The surface this nanobody covers is made mostly of loops, with short stretches of helix at its edges, and it mixes oily side chains with polar ones. It belongs to a HIT domain-containing protein from Spongiibacter. Every structure and binding outcome here is computed, not measured.

The target sequence: MSDCIFCQIVAGQLPCHEVYRDDQLLCFMDIAPASNGHCLIIPHEHHDDIFTMSDTLLAAVNQFAGRLAPILKAHCQADGIGVHQLNGAAAGQTVFHYHMHLIPAYPGQSIQIHGRAQGDPQQLADNATALREALATGN

The starting nanobody: QLQLVESGGGLVQAGGSMRLSCAASGSSEDLYSGWHRQAPGKQRELVAAIFGPLPQYDDSVKGRFTISRDNTKNTVYLQMNSLKVEDTAVYYCARVDLDRTAIRLYWGQGTQVTVSS

Here is the predicted structure of the unmutated complex.
Amino acid sequence: MSDCIFCQIVAGQLPCHEVYRDDQLLCFMDIAPASNGHCLIIPHEHHDDIFTMSDTLLAAVNQFAGRLAPILKAHCQADGIGVHQLNGAAAGQTVFHYHMHLIPAYPGQSIQIHGRAQGDPQQLADNATALREALATGN
Amino acid sequence: QLQLVESGGGLVQAGGSMRLSCAASGSSEDLYSGWHRQAPGKQRELVAAIFGPLPQYDDSVKGRFTISRDNTKNTVYLQMNSLKVEDTAVYYCARVDLDRTAIRLYWGQGTQVTVSS
Repeated sequence: MSDCIFCQIVAGQLPCHEVYRDDQLLCFMDIAPASNGHCLIIPHEHHDDIFTMSDTLLAAVNQFAGRLAPILKAHCQADGIGVHQLNGAAAGQTVFHYHMHLIPAYPGQSIQIHGRAQGDPQQLADNATALREALATGN
Repeated sequence: QLQLVESGGGLVQAGGSMRLSCAASGSSEDLYSGWHRQAPGKQRELVAAIFGPLPQYDDSVKGRFTISRDNTKNTVYLQMNSLKVEDTAVYYCARVDLDRTAIRLYWGQGTQVTVSS
């Protein structure tokens, strides 16, 4: 069995607070969020980082981020959405399955991708439900 | 580093009960605790998890298995009732932990559960 946490989530071997799934992508709530509503977008295919991602898969990730960002911003009443990725340990990557962060942002609050505490399980579940519903109706 | 040790497995007759324990050594922020199993010739599958607001269970074990945690002993349990031959597998505990700035997945060594008819 793979030791990759995100592969385990894609395969249904570990649970997640799922926001969206299609043939290529999975989106779920980060369980140690940098801010309320912090989401991750990952491919089903395992790639350690950006350096082996295909152009088609990178485009799919970015297109979905564009769909989700305004919905996330509205849901969280955010002033902006930080879109982040870290590729390689030297850049600060800690889970080696390519992922893009969408992080709600507010004036006077810095975004910290590391050194975070576990999010409230009920809030994480509620966020996932609201975002799933919004994605379904916004299309 | 977190180390996980499963215990409580063995042989039991169908219809019987058994409790598995998973003791963890080390300190951590516990993001996930769960039990997985692997039957001969099959892939490892999730059985029960402490994740989100309520415990989660595979459909095949709902109503028969209960996952619980004793934080004072840093131990997670799986109470298995009304056991079936199909429950025969190696049972692994799993923990996802936030160790400083890294999220890490830990597995126990596994404990055999055999249900005889």

Numbering runs sequentially along each chain, without an antibody scheme. Each round is compared with the reference, the best design so far, beginning with the starting nanobody.

## Round 1: L31->T

The binder's L31, in the CDR1 loop, rests against target I31 and Q118. Does L31->T help, hurt or make no difference? It is predicted to hurt.

Threonine keeps both neighbors, and binder L98 picks up target A32 and Q118. The smaller, more polar side chain probably covers the oily target I31 less well.

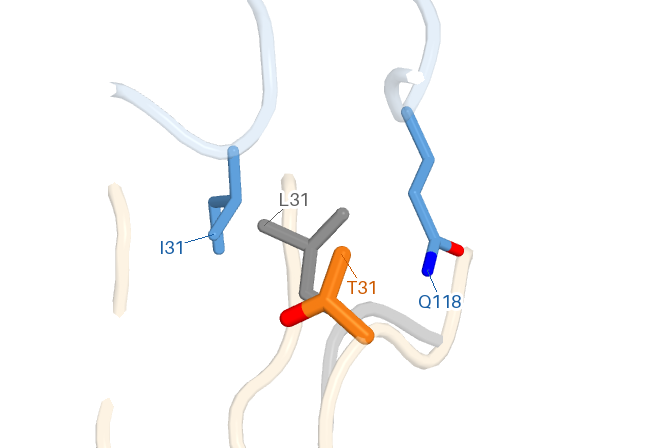
L31->T beside target I31 and Q118, with the old side chain gray, the new one orange and target residues blue. Here and below, any dashes link polar atoms that lie close in one sampled model; some don't hold up in repeat predictions, and the text doesn't count them.

## Round 2: D30->Y + Y32->W + I103->V

Binder D30 grazes target Q118, Y32 lies on target L14 and P15, and I103, in CDR3, meets target I5. Do these changes strengthen or weaken the grip? They weaken the predicted grip sharply.

No reliable bound arrangement emerges, so there are no contacts to read, and the blame cannot be divided.

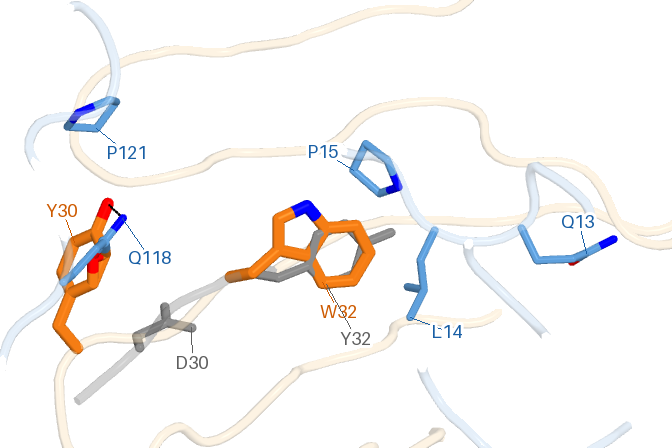
Y32->W + D30->Y with target L14, P15 and Q118.

## Round 3: E29->W + D30->Y + L105->R

Binder E29 and D30 skim the loop around target Q118, while L105, in CDR3, sits against target I5 and L14. Does this trio damage the interface? Yes, modelled binding suffers badly.

The binder cannot be placed with confidence. A charged arginine may suit that oily spot poorly, but either new aromatic ring could also be responsible.

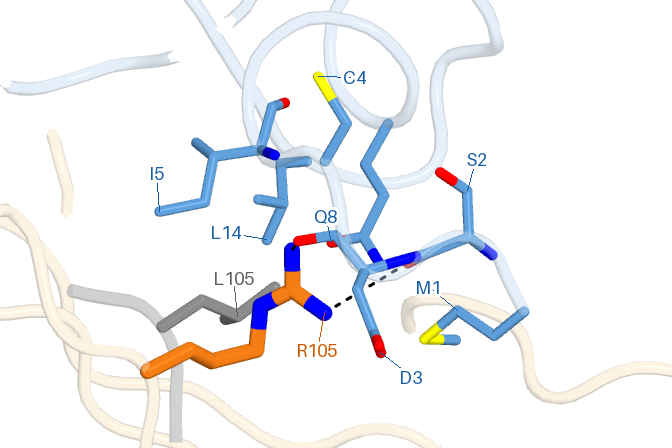
L105->R near target I5, Q8 and L14.

## Round 4: F51->W

In CDR2, binder F51 nestles against target P15, C16, H17 and I31. Does F51->W make the binder stick better? No, predicted binding gets worse.

Tryptophan touches the same residues, and binder H36 gains target Q13, but binder P53 leaves target Q122. The larger ring may nudge the loop out of position.

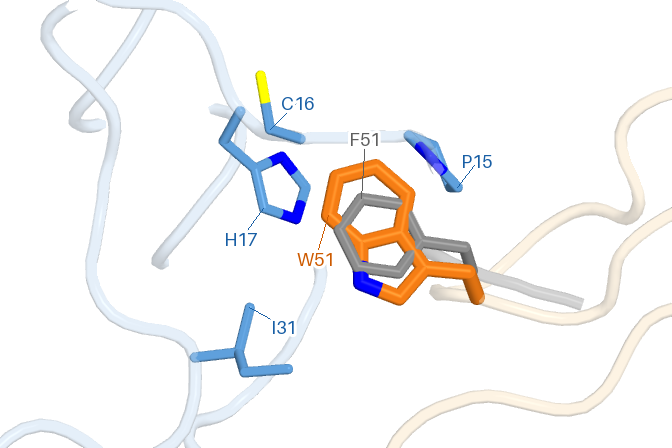
F51->W against target P15, C16, H17 and I31.

## Round 5: F51->Q

The same ring, on its patch around target P15, now gives way to a polar amide. Is binding tightened or loosened? Loosened, going by the prediction.

Glutamine hydrogen-bonds to target H17 but gives up the ring's packing. Binder L31 and H36 gain hydrogen bonds and L54 reaches target P121, while P53 again loses target Q122. These additions apparently cannot replace a well-fitted nonpolar surface.

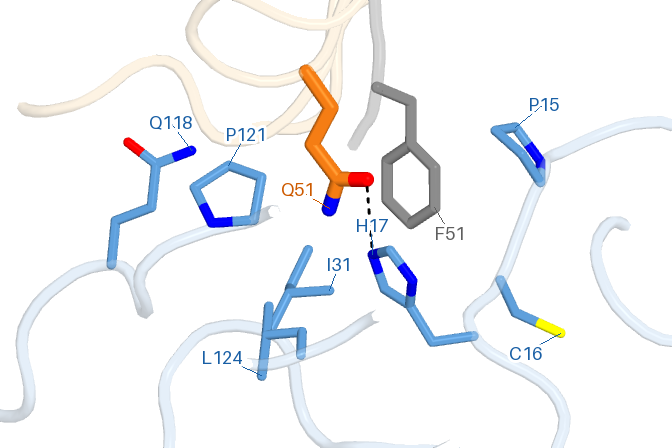
F51->Q with target P15, C16, H17 and I31.

## Round 6: L31->F

Phenylalanine replaces the leucine lying against target I31 and Q118. Is this a worse binder than the reference? No, it is expected to bind about the same, and the change is not kept.

The ring also reaches target A32, and binder D30 gains a backbone hydrogen bond to target Q118. Binder I103 swaps target I5 for I31. There seems to be room for a larger oily group, with no net reward.

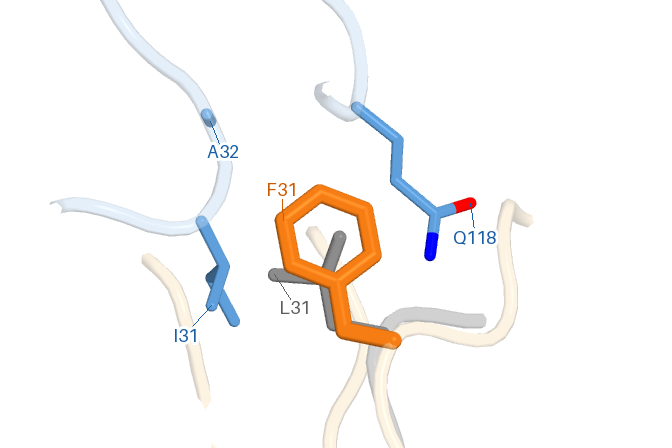
L31->F beside target I31, A32 and Q118.

## Round 7: F51->V

Valine stands in for the ring that spans target P15, C16, H17 and I31. Is that helpful, harmful or neutral? Very harmful, according to the prediction.

No trustworthy complex forms. Valine is oily but probably too short to cover this patch, since even the longer, polar glutamine fares better.

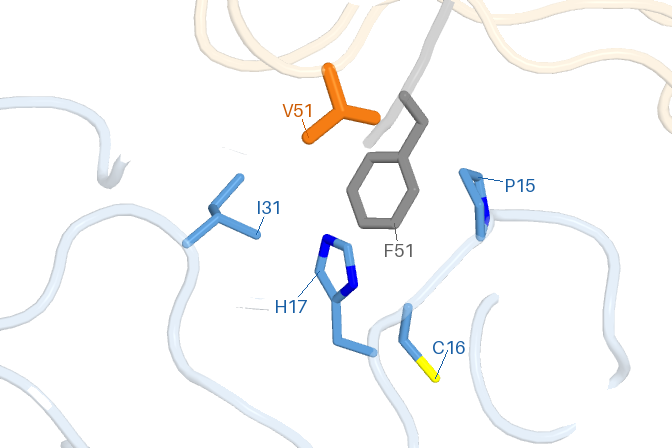
F51->V with target P15, C16, H17 and I31.

## Round 8: L31->H

Histidine takes leucine's place beside target I31 and Q118. Does the grip grow stronger or weaker? The computed grip weakens.

Histidine keeps both contacts and adds a hydrogen bond to target Q118. Because phenylalanine is tolerated, the likely problem is polarity next to target I31, more than ring size.

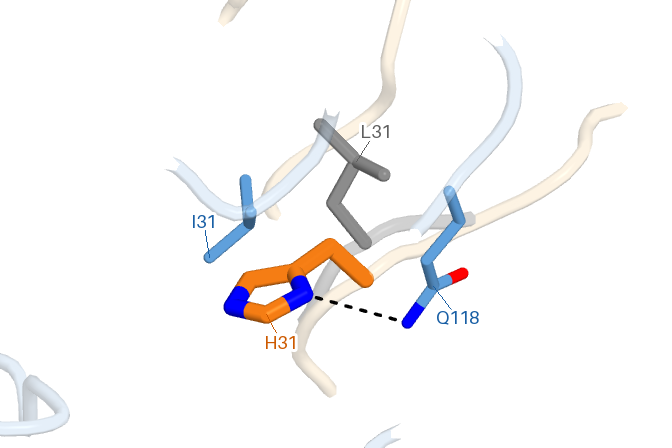
L31->H beside target I31 and Q118.

## Round 9: P53->N

Binder P53, in CDR2, leans on Q122 in a target helix. Does P53->N harm the interface? Yes, binding is expected to suffer.

Asparagine only brushes target P121, although binder H36 gains a hydrogen bond to the backbone of target Q13. Proline may supply both a packing surface and a stiffer loop.

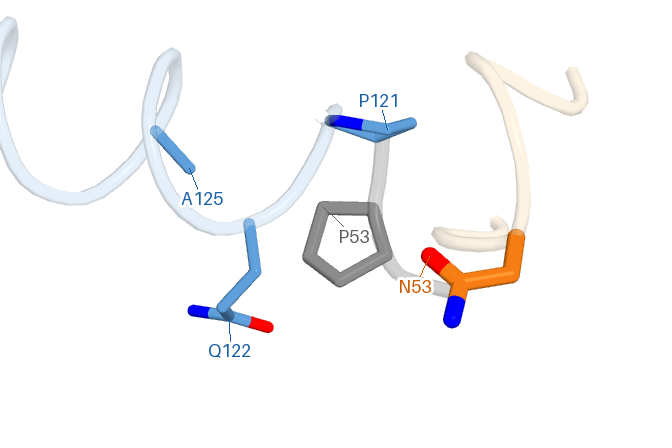
P53->N near target P121, Q122 and A125.

## Round 10: F51->N + I103->M + L105->V

Binder F51 covers the patch around target P15, I103 touches target I5, and L105 touches target I5 and L14. Does replacing all three improve the hold? No, predicted binding is far worse.

The binder finds no convincing position. Losing F51 is a plausible cause, given the single changes there, but this round does not isolate it.

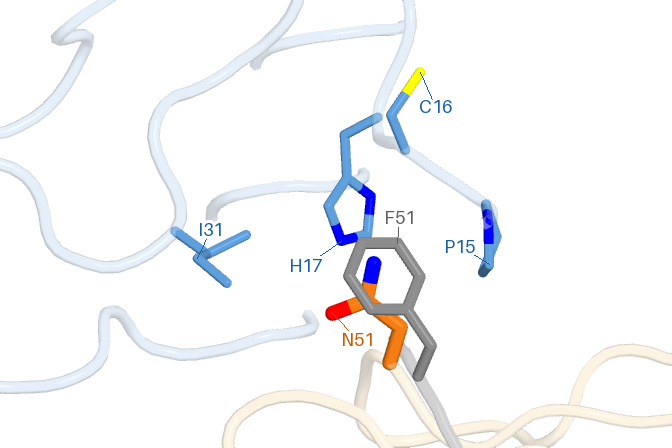
F51->N with target P15, C16, H17 and I31.

## Round 11: Y32->D

Binder Y32 lays its ring across target L14 and P15. With Y32->D, does binding tighten or loosen? It loosens greatly in the model.

The complex is too uncertain to inspect. A short, charged aspartate probably leaves those nonpolar residues uncovered, and it is costly to pull out of water.

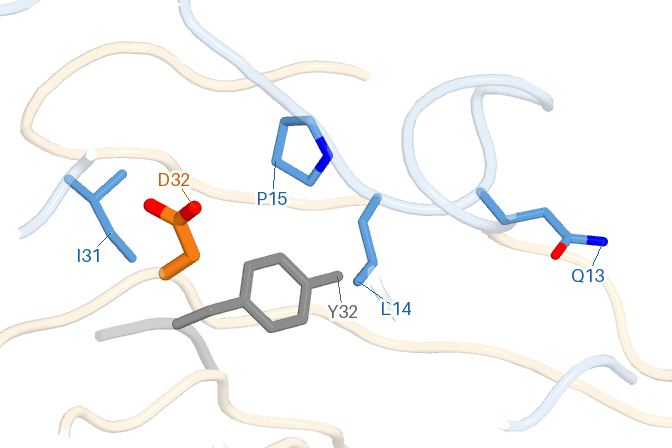
Y32->D near target L14 and P15.

## Round 12: E29->I + L31->I + Q56->V

Binder E29 skims target R116 through Q118, L31 contacts target I31 and Q118, and Q56, in CDR2, grazes target P15. Does this combination fall below the reference? Yes, it is predicted to bind worse.

Binder positions 29 and 56 make no lasting contact, position 31 keeps only target I31, and L105 loses target I5. The thinner packing may explain the drop, though no single change can be blamed.

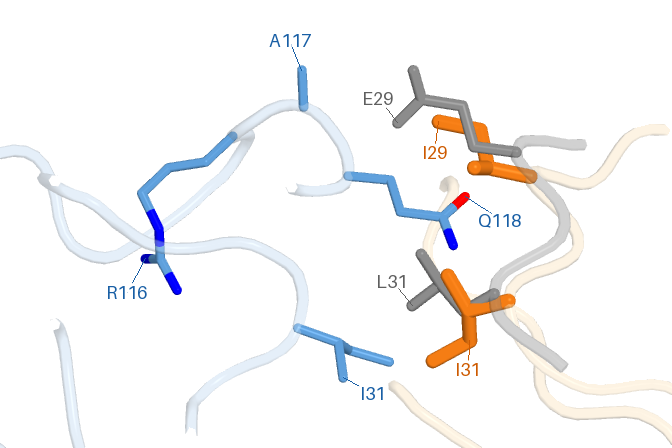
L31->I + E29->I with target I31, R116, A117 and Q118.

## Round 13: I103->Y

Binder I103 rests on target I5. Does I103->Y help, hurt or leave things level? It is predicted to help, and this design becomes the reference.

Tyrosine trades target I5 for I31, A32 and V95, and hydrogen-bonds to target D30, R116 and the backbone of A32. A ring tipped with a hydroxyl likely suits this site because it serves oily and polar neighbors at once.

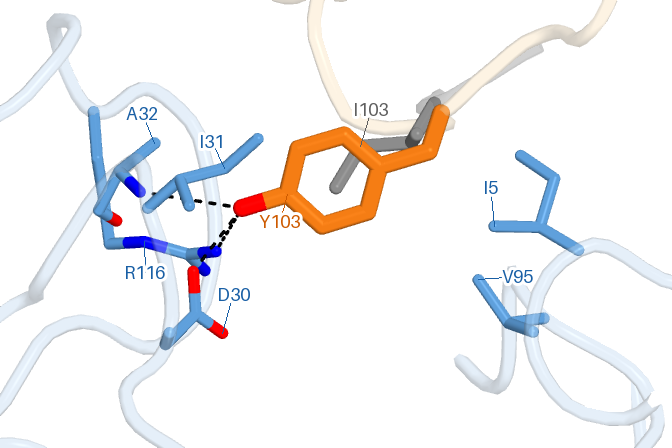
I103->Y among target I5, D30, I31, A32, V95 and R116.

## Round 14: E29->T + R100->Y + R104->K

Binder E29 and the CDR3 residues R100 and R104 lightly touch target Q118, G115 and I5, respectively. Do these changes weaken or strengthen the grip? Neither, as the modelled grip is essentially unchanged, so the reference stays.

T29 still grazes target Q118, and the other two have no stable partner. They probably sit too near the rim to matter much.

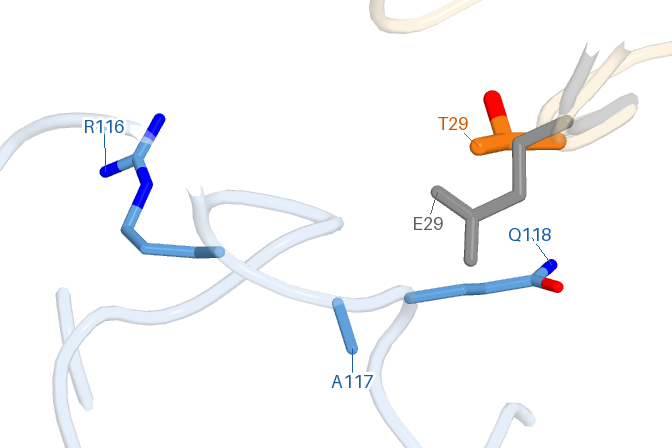
E29->T near target R116, A117 and Q118.

## Round 15: E29->I + D30->N + L54->M

Binder E29 and D30 just reach target Q118, while L54, in CDR2, has no consistent contact. Does this set make the binder stick better? Yes, predicted binding improves, and all three changes are kept.

I29 skims target R116 through Q118, N30 grazes Q118, and M54 still lacks a steady partner. Binder L98 gains target R116, while Y103 loses target I31 and L105 loses target L14. These contacts do not clearly explain the gain, and no one change can take the credit.

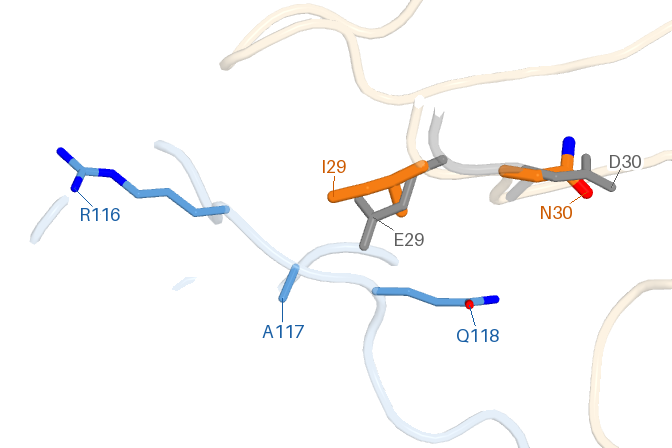
E29->I + D30->N near target R116, A117 and Q118.

## What this target wants

The best design carries E29->I + D30->N + L54->M + I103->Y. It is predicted to bind far better than the start, with moderate confidence in its modelled interface.

Its sequence: QLQLVESGGGLVQAGGSMRLSCAASGSSINLYSGWHRQAPGKQRELVAAIFGPMPQYDDSVKGRFTISRDNTKNTVYLQMNSLKVEDTAVYYCARVDLDRTAYRLYWGQGTQVTVSS

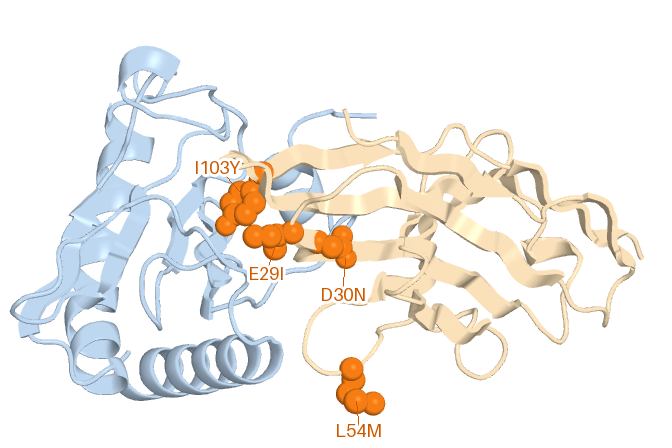
The whole final complex, with the target pale blue, the binder pale orange and the side chains that differ from the start as orange spheres.

The predictions favor a nonpolar core on the binder, with Y32 over target L14 and P15, and phenylalanine at 51 against target P15, C16, H17 and I31. Binder position 31 accepts leucine or phenylalanine, and proline at 53 suits the helix around target Q122. At 103 they favor tyrosine, which packs against target A32 and V95 while hydrogen-bonding to target D30. Binder R44, L98, T101, A102 and L105 add supporting contacts, none tested alone, and I29, N30 and M54 are favored only as a set.

The predictions argue against resizing the ring at 51, putting polar residues at 31 or 51, or placing aspartate at 32 or asparagine at 53. On this surface, a new hydrogen bond appears to pay off when good nonpolar packing comes with it.